# Nanobody design against a bacterial DUF433 domain-containing protein

Target sequence: MKGARTMQAVASWISKKADRCGGDACIRDTRIPVWVLVGYRRLGTTDHEILRAYPTLLAGDLEAAWDYLAKNPEEIATAIRENQEGADGFVE

Starting nanobody, numbered sequentially along the chain: QVQLQESGGGLVQPGGSLRLSCTASESIVFSLSVGWYRQISGKERELVARIRIFSGSTDYSDSVKGRFTITRDNTKNTVYLQMNSLKRGDTAVYYCNANRLGGDSFENIWGQGTQVTVSS

Predicted starting complex, target first:
């Protein structure tokens, strides 16, 4: 369907590419890292607020991110720590 | 486009205090870090203080440790720099900086700067 994606859960996915998000897990083909979304959630930011702040995200993307966190908690914790302590996620 | 507005600069005597404010046009909870840099005349812009939004940890330059304190108020989208025990060497233009994930890319946002002058 060219005008609308299938609205099943398979429309959202997590990728890892070296040239996107520094190799961290990202939402689909975006540059939005899962660790950033998890950081916002841990600060109490709602899914609605996140979707409003990042118009390229779909509601299913957040479900995929939370599922990824549940399955890879140490990876995400490490990504948050390293991007906050070694280099800000903003710096290059 | 996110914009930062500084306020609170001015003229103050040595030993005095000032509080700088930096208000963002969008919520600062979507920043990875927010902080203050300064440019002393004839020198390059240097970090003064930074707060990391996710962890709450702070960085201070050695020259301001113990005298300056960075804090935030998420409900007002504002970050503050409390500057105590000011010295003539603190005279500079102070710039607010936010490091944030914008739409689909990371970006470094700067304010226009506010002058702080420490003079007798």
């Amino acid at each position: 369907m060219k005008g609308a994606r299938t609205m099943q859960a398979v429309a959202s996915w997590i990728s890892k590419k070296a040239d996107r998000c520094g190799g961290d897990a990202c939402i689909r083909d975006t540059r939005i890292p899962v660790w950033v979304l998890v950081g916002y959630r841990r600060l109490g930011t709602t899914d609605h607020e996140i979707l409003r702040a990042y118009p390229t995200l779909l509601a299913g993307d957040l479900e995929a991110a939370w599922d990824y966190l549940a399955k890879n908690p140490e990876e995400i914790a490490t990504a948050i720590r390293e991007n906050q302590e070694g280099a800000d996620g903003f710096v290059e | 486009q996110v914009q930062l507005q500084e306020s609170g600069g001015g003229l103050v005597q040595p030993g005095g205090s000032l509080r700088l404010s930096c208000t963002a046009s969008e919520s600062i909870v979507f920043s990875l870090s927010v902080g203050w840099y300064r440019q002393i005349s004839g020198k390059e812009r240097e970090l003064v203080a930074r707060i990391r939004i996710f962890s709450g940890s702070t960085d201070y330059s050695d020259s301001v440790k113990g005298r300056f304190t960075i804090t935030r108020d998420n409900t007002k989208n504002t970050v503050y720099l409390q500057m105590n025990s000011l010295k003539r060497g603190d005279t500079a233009v102070y710039y607010c900086n936010a490091n944030r994930l914008g739409g689909d890319s990371f970006e470094n946002i700067w304010g226009q700067g506010t002058q702080v002058t420490v003079s007798s």

All structures and binding outcomes described here were predicted by computer, not measured.

## CDR3 and its neighbouring loops

The first variant combined Ser57Gly in CDR2 with Leu101Ile in CDR3 and was predicted to bind worse, leaving the starting design as the running best. Leu101 had rested against the target's Ile32 and Tyr54, with a backbone hydrogen bond to the latter. Isoleucine kept these contacts and added target Val36, while glycine gave up only a faint touch on target Glu85. The contacts offered no clear reason for the decline.

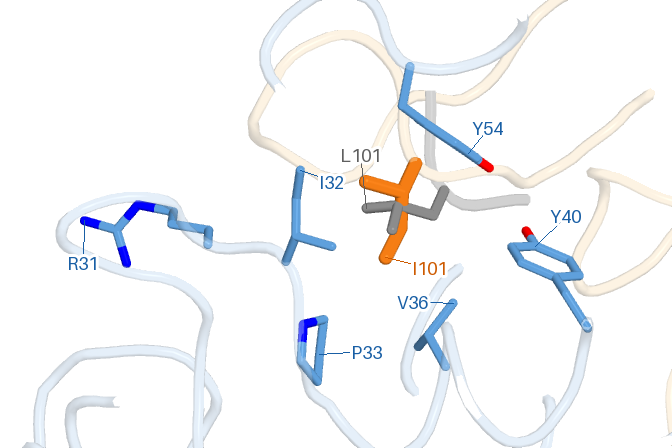
Leu101Ile near target Ile32, Val36 and Tyr54, with the old side chain gray, the new one orange and target residues blue. The close-ups each come from a single predicted structure, whose polar contacts are dashed; the discussion ignores those that don't recur across predictions.

With Ser33Pro in CDR1 and Asp104Ser in CDR3, computed binding went down, and the nanobody could not be placed reliably. Ser33 had grazed the target's Asp88, and Asp104 had lain against its Arg31. Removing a negative charge beside that arginine may have been costly, as may constraining CDR1 with proline.

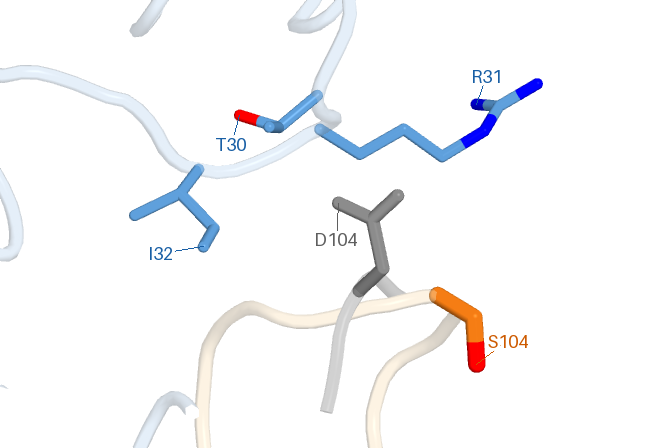
Asp104Ser beside target Thr30, Arg31 and Ile32.

Leu32Phe in CDR1 and Arg52Ser in CDR2 together ranked far worse, again with an uncertain binding arrangement. Leu32 had leaned on target Trp35, while Arg52 had lain along target Gln84 and hydrogen-bonded to its backbone. Serine has little of arginine's reach, and phenylalanine might have crowded the tryptophan, but the effects could not be separated.

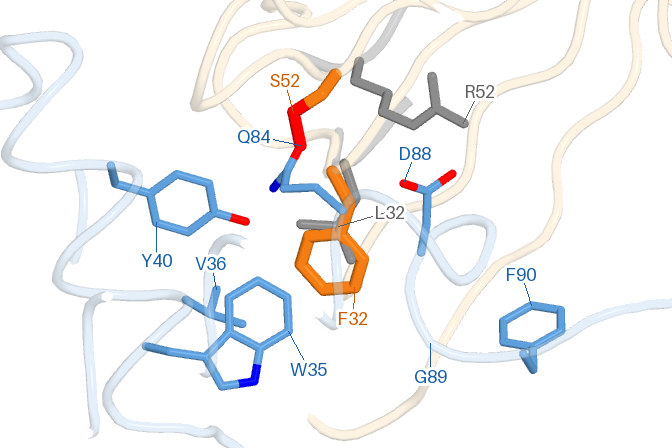
Leu32Phe and Arg52Ser near target Trp35, Gln84 and Asp88.

## The CDR2 tip and the helical surface

The variant carrying Phe54Leu in CDR2 and Phe106His in CDR3 was expected to be a weaker binder. Phe54 had nestled among the target's Trp35, Val36, Gly39, Tyr40, Leu43 and Gln84. The smaller leucine lost Val36 and Leu43, although it gained a backbone hydrogen bond to Gln84. Phe106 had covered target Pro33, Val36 and Phe90, whereas the more polar histidine made no lasting contact. Both edits thus reduced nonpolar packing, a plausible cause of the decline.

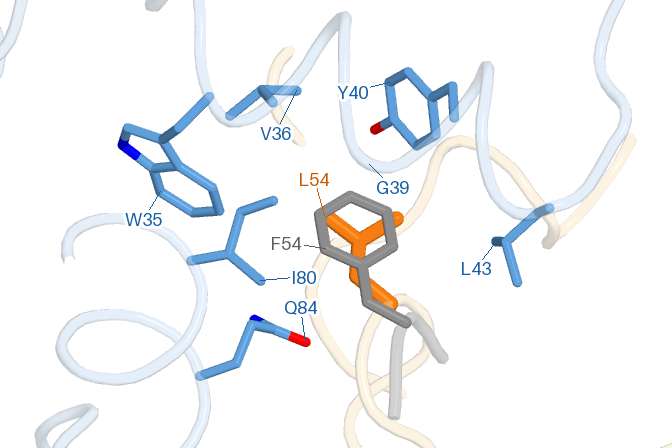
Phe54Leu among target Trp35, Val36, Gly39, Tyr40 and Leu43.

Ser55Asp in CDR2, paired with Arg100Lys in CDR3, was predicted to weaken binding. Position 55 only brushed target Gln84 before and after, and position 100 had no persistent target partner in either form. Elsewhere, the binder's Phe106 gained target Trp35 while its Phe30 lost target Tyr54. These small shifts did not readily explain the result.

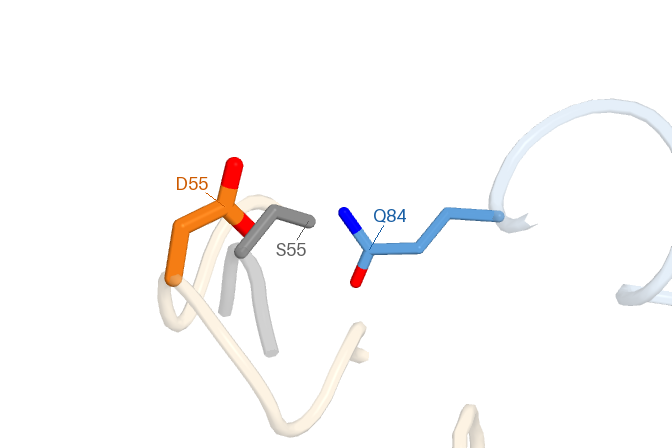
Ser55Asp next to target Gln84.

Computed binding fell sharply with the CDR2 edits Arg50Tyr and Phe54His, and no dependable model of the complex emerged. Arg50 had been only at the fringe of target Asp88, whereas Phe54 had been extensively engaged. Histidine is aromatic but smaller and more polar, so it may have been a poor match for the hydrophobic surface around target Trp35 and Leu43.

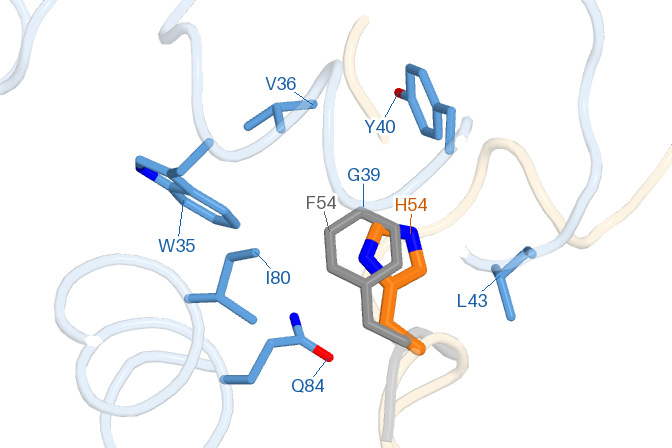
Phe54His near target Trp35, Tyr40 and Leu43.

A variant with Leu101Tyr and Phe106Tyr, both in CDR3, ranked worse, and the nanobody shifted on the target. Tyr101 met target Pro33 in place of Ile32 and Tyr54, losing the backbone hydrogen bond. Tyr106 left target Pro33 and Val36, touching Ala87 and Phe90. The binder's Arg52 traded its bond to the target's Gln84 backbone for a salt bridge with Asp88, but binder Asp59 also approached that like charge. The larger, hydroxyl-bearing side chains apparently did not fit the original arrangement together.

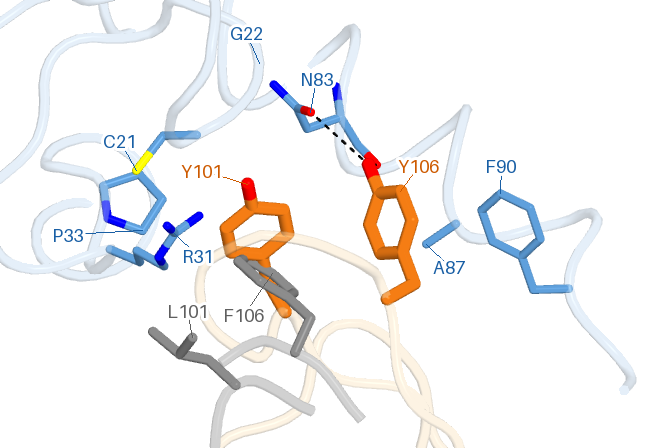
Leu101Tyr and Phe106Tyr near target Pro33, Ala87 and Phe90.

Phe54Glu with Phe106Val was predicted to bind far worse, and its position on the target was unresolved. Both rings had covered nonpolar surface, including target Val36. Glutamate would pay a high price for shedding water in such surroundings, and valine is probably too short to span the patch that Phe106 had occupied.

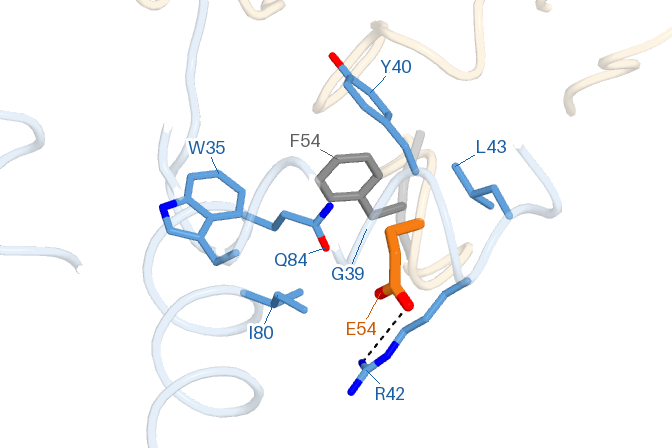
Phe54Glu near target Trp35, Tyr40, Arg42 and Leu43.

## CDR1 and the target's Asp88 loop

Combining Phe30Asn in CDR1 with Asn99Arg in CDR3 lowered computed binding. Phe30 had spread across the target's Tyr40, Thr45, Glu49, Ile50, Ala53 and Tyr54. Asparagine retained only the backbone hydrogen bond to Tyr40. Arg99 settled against target Phe90, which Asn99 had merely skimmed, but binder Phe106 lost target Pro33. A polar residue may have suited position 30 poorly, although the arginine could also have disturbed CDR3.

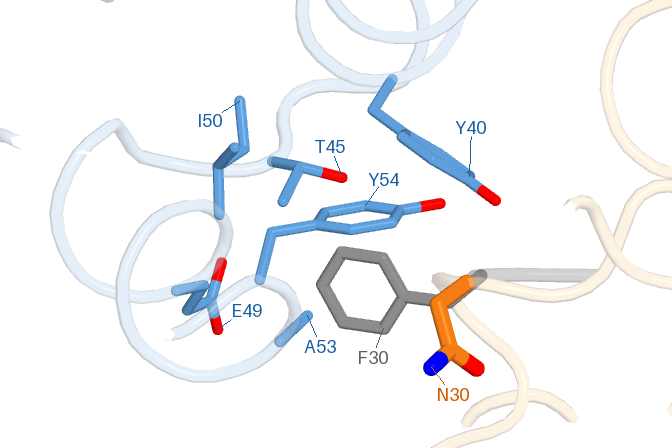
Phe30Asn near target Tyr40, Thr45, Ala53 and Tyr54.

Leu32Pro together with Phe54Leu was expected to give a much weaker binder, and the model found no convincing placement. Both original residues had touched target Trp35. Because an earlier variant containing Phe54Leu had still docked, suspicion fell on proline, which restricts the backbone and cannot donate a hydrogen bond. The accompanying edits differed, however, so this remained an inference.

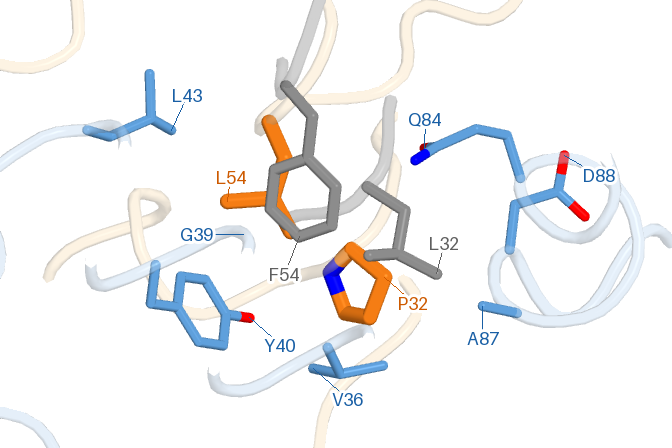
Leu32Pro and Phe54Leu near target Val36, Tyr40 and Gln84.

Ser33Trp and Arg50Tyr left predicted binding about the same, and the starting design stayed the running best. Both original residues had been in marginal contact with target Asp88. Trp33 only brushed target Asn83 and Gln84, while Tyr50 lay against target Phe90. That Arg50Tyr was tolerated here suggested that Phe54His had been the more damaging member of their earlier pairing.

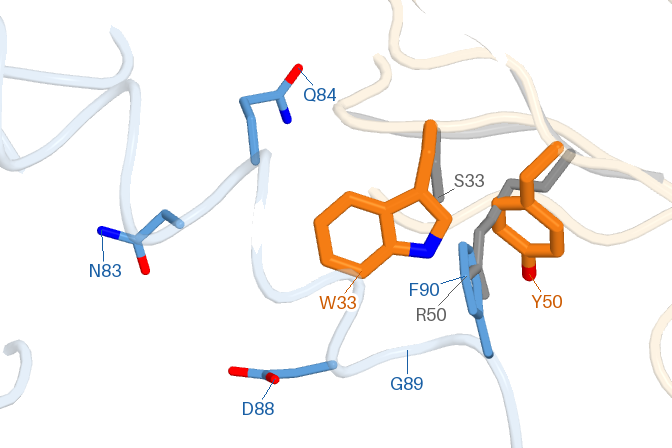
Ser33Trp and Arg50Tyr near target Asn83, Gln84, Asp88 and Phe90.

The variant with Ser33Asn and the CDR3 edit Gly103Pro also ranked about level and was not kept. Asn33 reached target Phe90, and Pro103 lost the glycine's light touch on target Ile32 and Tyr54. Neither position appeared to carry much of this interface.

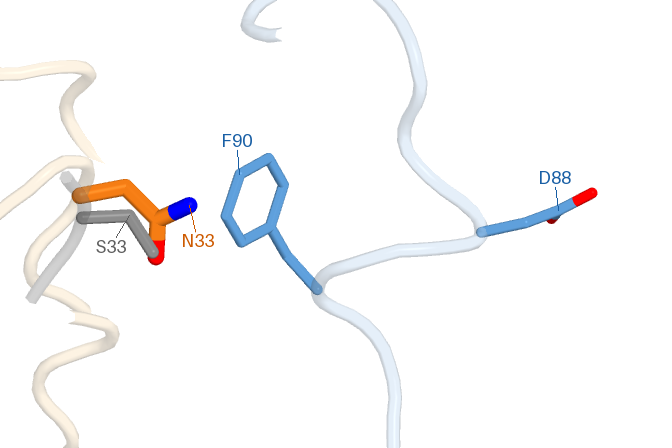
Ser33Asn beside target Asp88 and Phe90.

## The face around target Tyr40 and Tyr54

Phe30Tyr and Leu101Val were together predicted to weaken binding, leaving no trustworthy docked structure. The original side chains had both rested on target Tyr54. An added hydroxyl at position 30 may have been hard to accommodate, and the shorter, β-branched valine may have fitted less well against target Ile32.

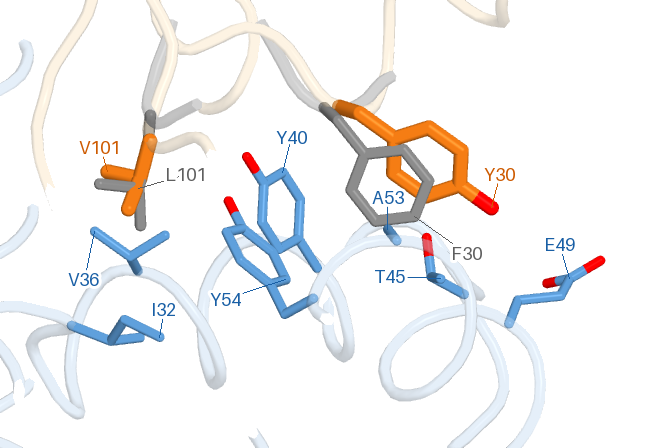
Phe30Tyr and Leu101Val near target Ile32, Tyr40 and Tyr54.

Leu101Ile, this time with Gly103Arg, ranked worse. Isoleucine touched target Pro33, Val36 and Tyr54 but lost Ile32 and the backbone hydrogen bond. Arg103 reached target Thr56, while binder Phe30 lost target Tyr54 and binder Phe106 lost target Pro33. Every variant replacing Leu101 had now fared worse, suggesting that leucine's shape suited the site, although it was never edited alone.

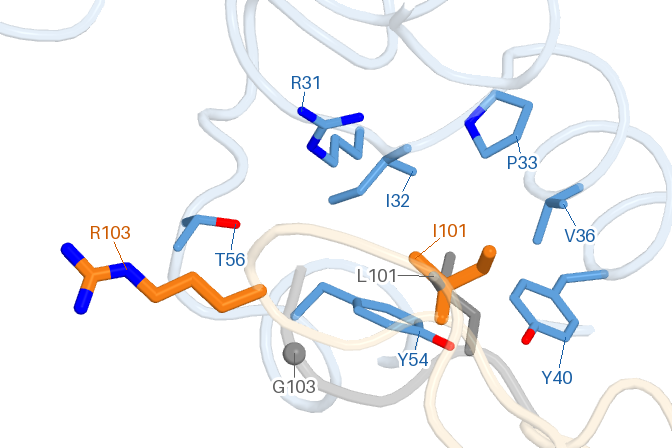
Leu101Ile and Gly103Arg near target Ile32, Pro33, Tyr54 and Thr56.

Asn99His and Gly102Thr, both in CDR3, were predicted to strengthen binding, and this variant became the running best. His99 grazed target Ala87 where asparagine had skimmed Gly89, Phe90 and Val91, and Thr102 lost glycine's faint contact with target Tyr54. The gains lay elsewhere: binder Arg50 hydrogen-bonded to the target's Asp88 backbone, and binder Phe106 reached target Trp35. The edits may have acted indirectly by adjusting the loop, but neither could be credited alone.

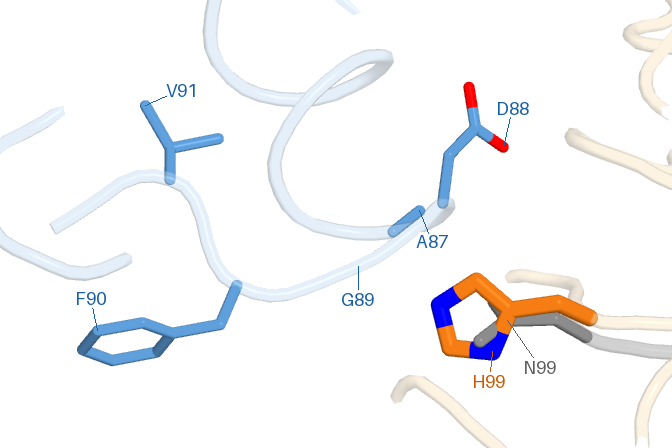
Asn99His beside target Ala87, Gly89, Phe90 and Val91.

On that background, Phe30Leu with Ser57Arg raised computed binding greatly, and both edits were carried into the new running best. Leu30 kept only its packing against target Tyr40, surrendering phenylalanine's wider contacts and backbone hydrogen bond. Arg57 lightly touched target Gln84 and Glu85, where serine had lacked a steady partner.

Elsewhere in CDR2, Arg52 gained a hydrogen bond to the target's Gly86 backbone, and Phe54 gained packing on target Ile80 and a backbone hydrogen bond to Gln84. Arg50 lost its bond to the target's Asp88 backbone but formed a salt bridge with that residue. A smaller, still hydrophobic residue at position 30 may have let CDR2 settle closer, or Arg57 may have been attracted to the acidic region around Glu85. The pairing left both explanations open.

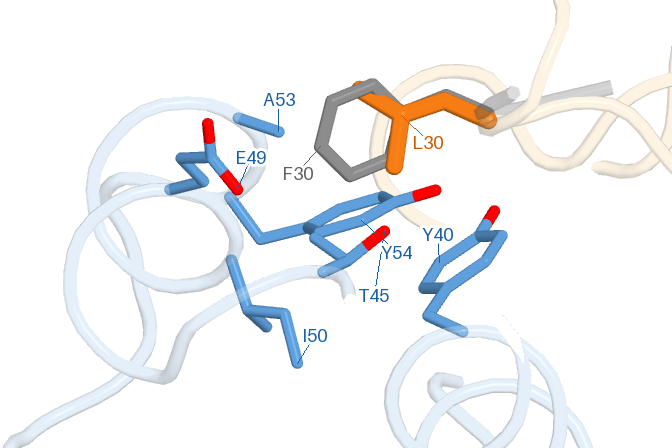
Phe30Leu near target Tyr40, Thr45, Ala53 and Tyr54.

## The CDR2 arginines

Arg50Glu and Arg52Asn gave a variant predicted to bind far worse than the running best. Glu50 lost the salt bridge with target Asp88 and made no stable contact, as might be expected between like charges. Asn52 still lay against target Gln84 but no longer hydrogen-bonded to the backbone of Gln84 or Gly86. The loosening spread, with binder Ser55, Phe106 and Trp110 losing target Gln84, Trp35 and Val91, respectively.

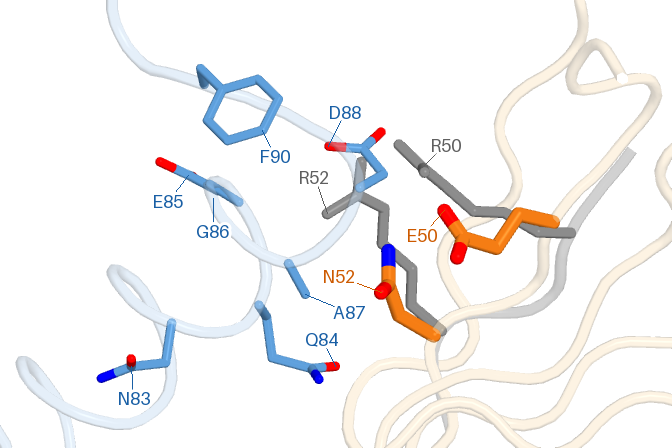
Arg50Glu and Arg52Asn near target Gln84, Gly86 and Asp88.

Arg52Asn with His99Ser likewise ranked far worse, this time without a reliable placement. His99 had only brushed target Gly89, while Arg52 had secured the target's Gln84 and Gly86 backbone. Every variant replacing Arg52 had declined steeply, which pointed to a need for its reach and hydrogen-bond donors. Removing His99 might also have undone an indirect benefit.

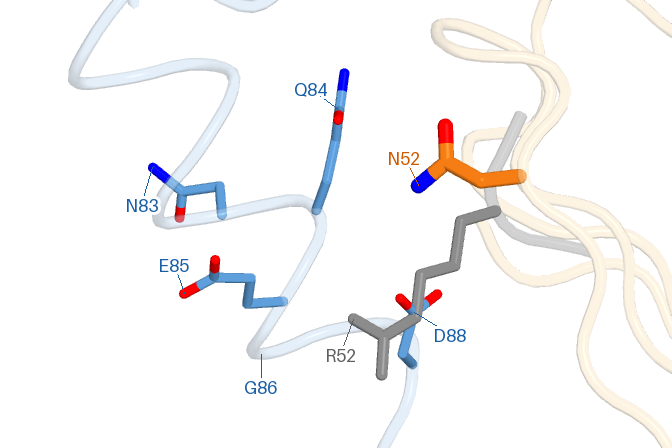
Arg52Asn near target Gln84, Glu85 and Gly86.

## The interface as a whole

The overall best design carried Phe30Leu, Ser57Arg, Asn99His and Gly102Thr. It was predicted to bind far better than the starting nanobody, with a confidently modelled interface.

Final sequence: QVQLQESGGGLVQPGGSLRLSCTASESIVLSLSVGWYRQISGKERELVARIRIFSGRTDYSDSVKGRFTITRDNTKNTVYLQMNSLKRGDTAVYYCNAHRLTGDSFENIWGQGTQVTVSS

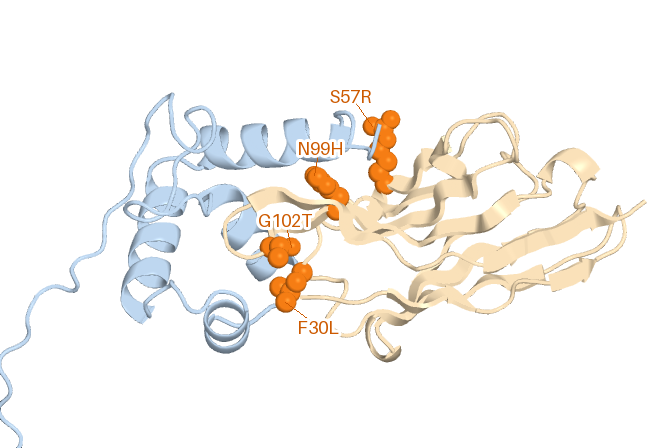
The final complex, with the target pale blue, the binder pale orange and side chains that differ from the start as orange spheres.

The predictions favored a hydrophobic core on the binder. Phe54 supplied a large nonpolar ring against the target's helical surface, from Trp35 to Leu43 and across to Ile80. Phe106 covered target Pro33, Trp35 and Val36, and Leu101 fitted against target Ile32, Val36 and Tyr54. Leu30 and Leu32 flanked this core on target Tyr40 and Trp35, with framework Trp110 on target Val91.

Beside the core, the predictions favored positive charge and hydrogen bonding. The binder's Arg52 reached the target's Gln84 and Gly86 backbone, and its Arg50 paired with target Asp88, to which binder Ser33 also hydrogen-bonded. The backbones of binder residues 32 and 53 to 55 converged on target Gln84, while binder Asp104 lay against target Arg31. Arg57, His99 and Thr102 accompanied the gains despite little direct contact.

Since all edits came in pairs, the cautions for single positions are inferences. The predictions argued against smaller or more polar residues at binder positions 54 and 106, replacing Leu101, shortening Arg52, putting proline in CDR1 and placing negative charge opposite target Asp88.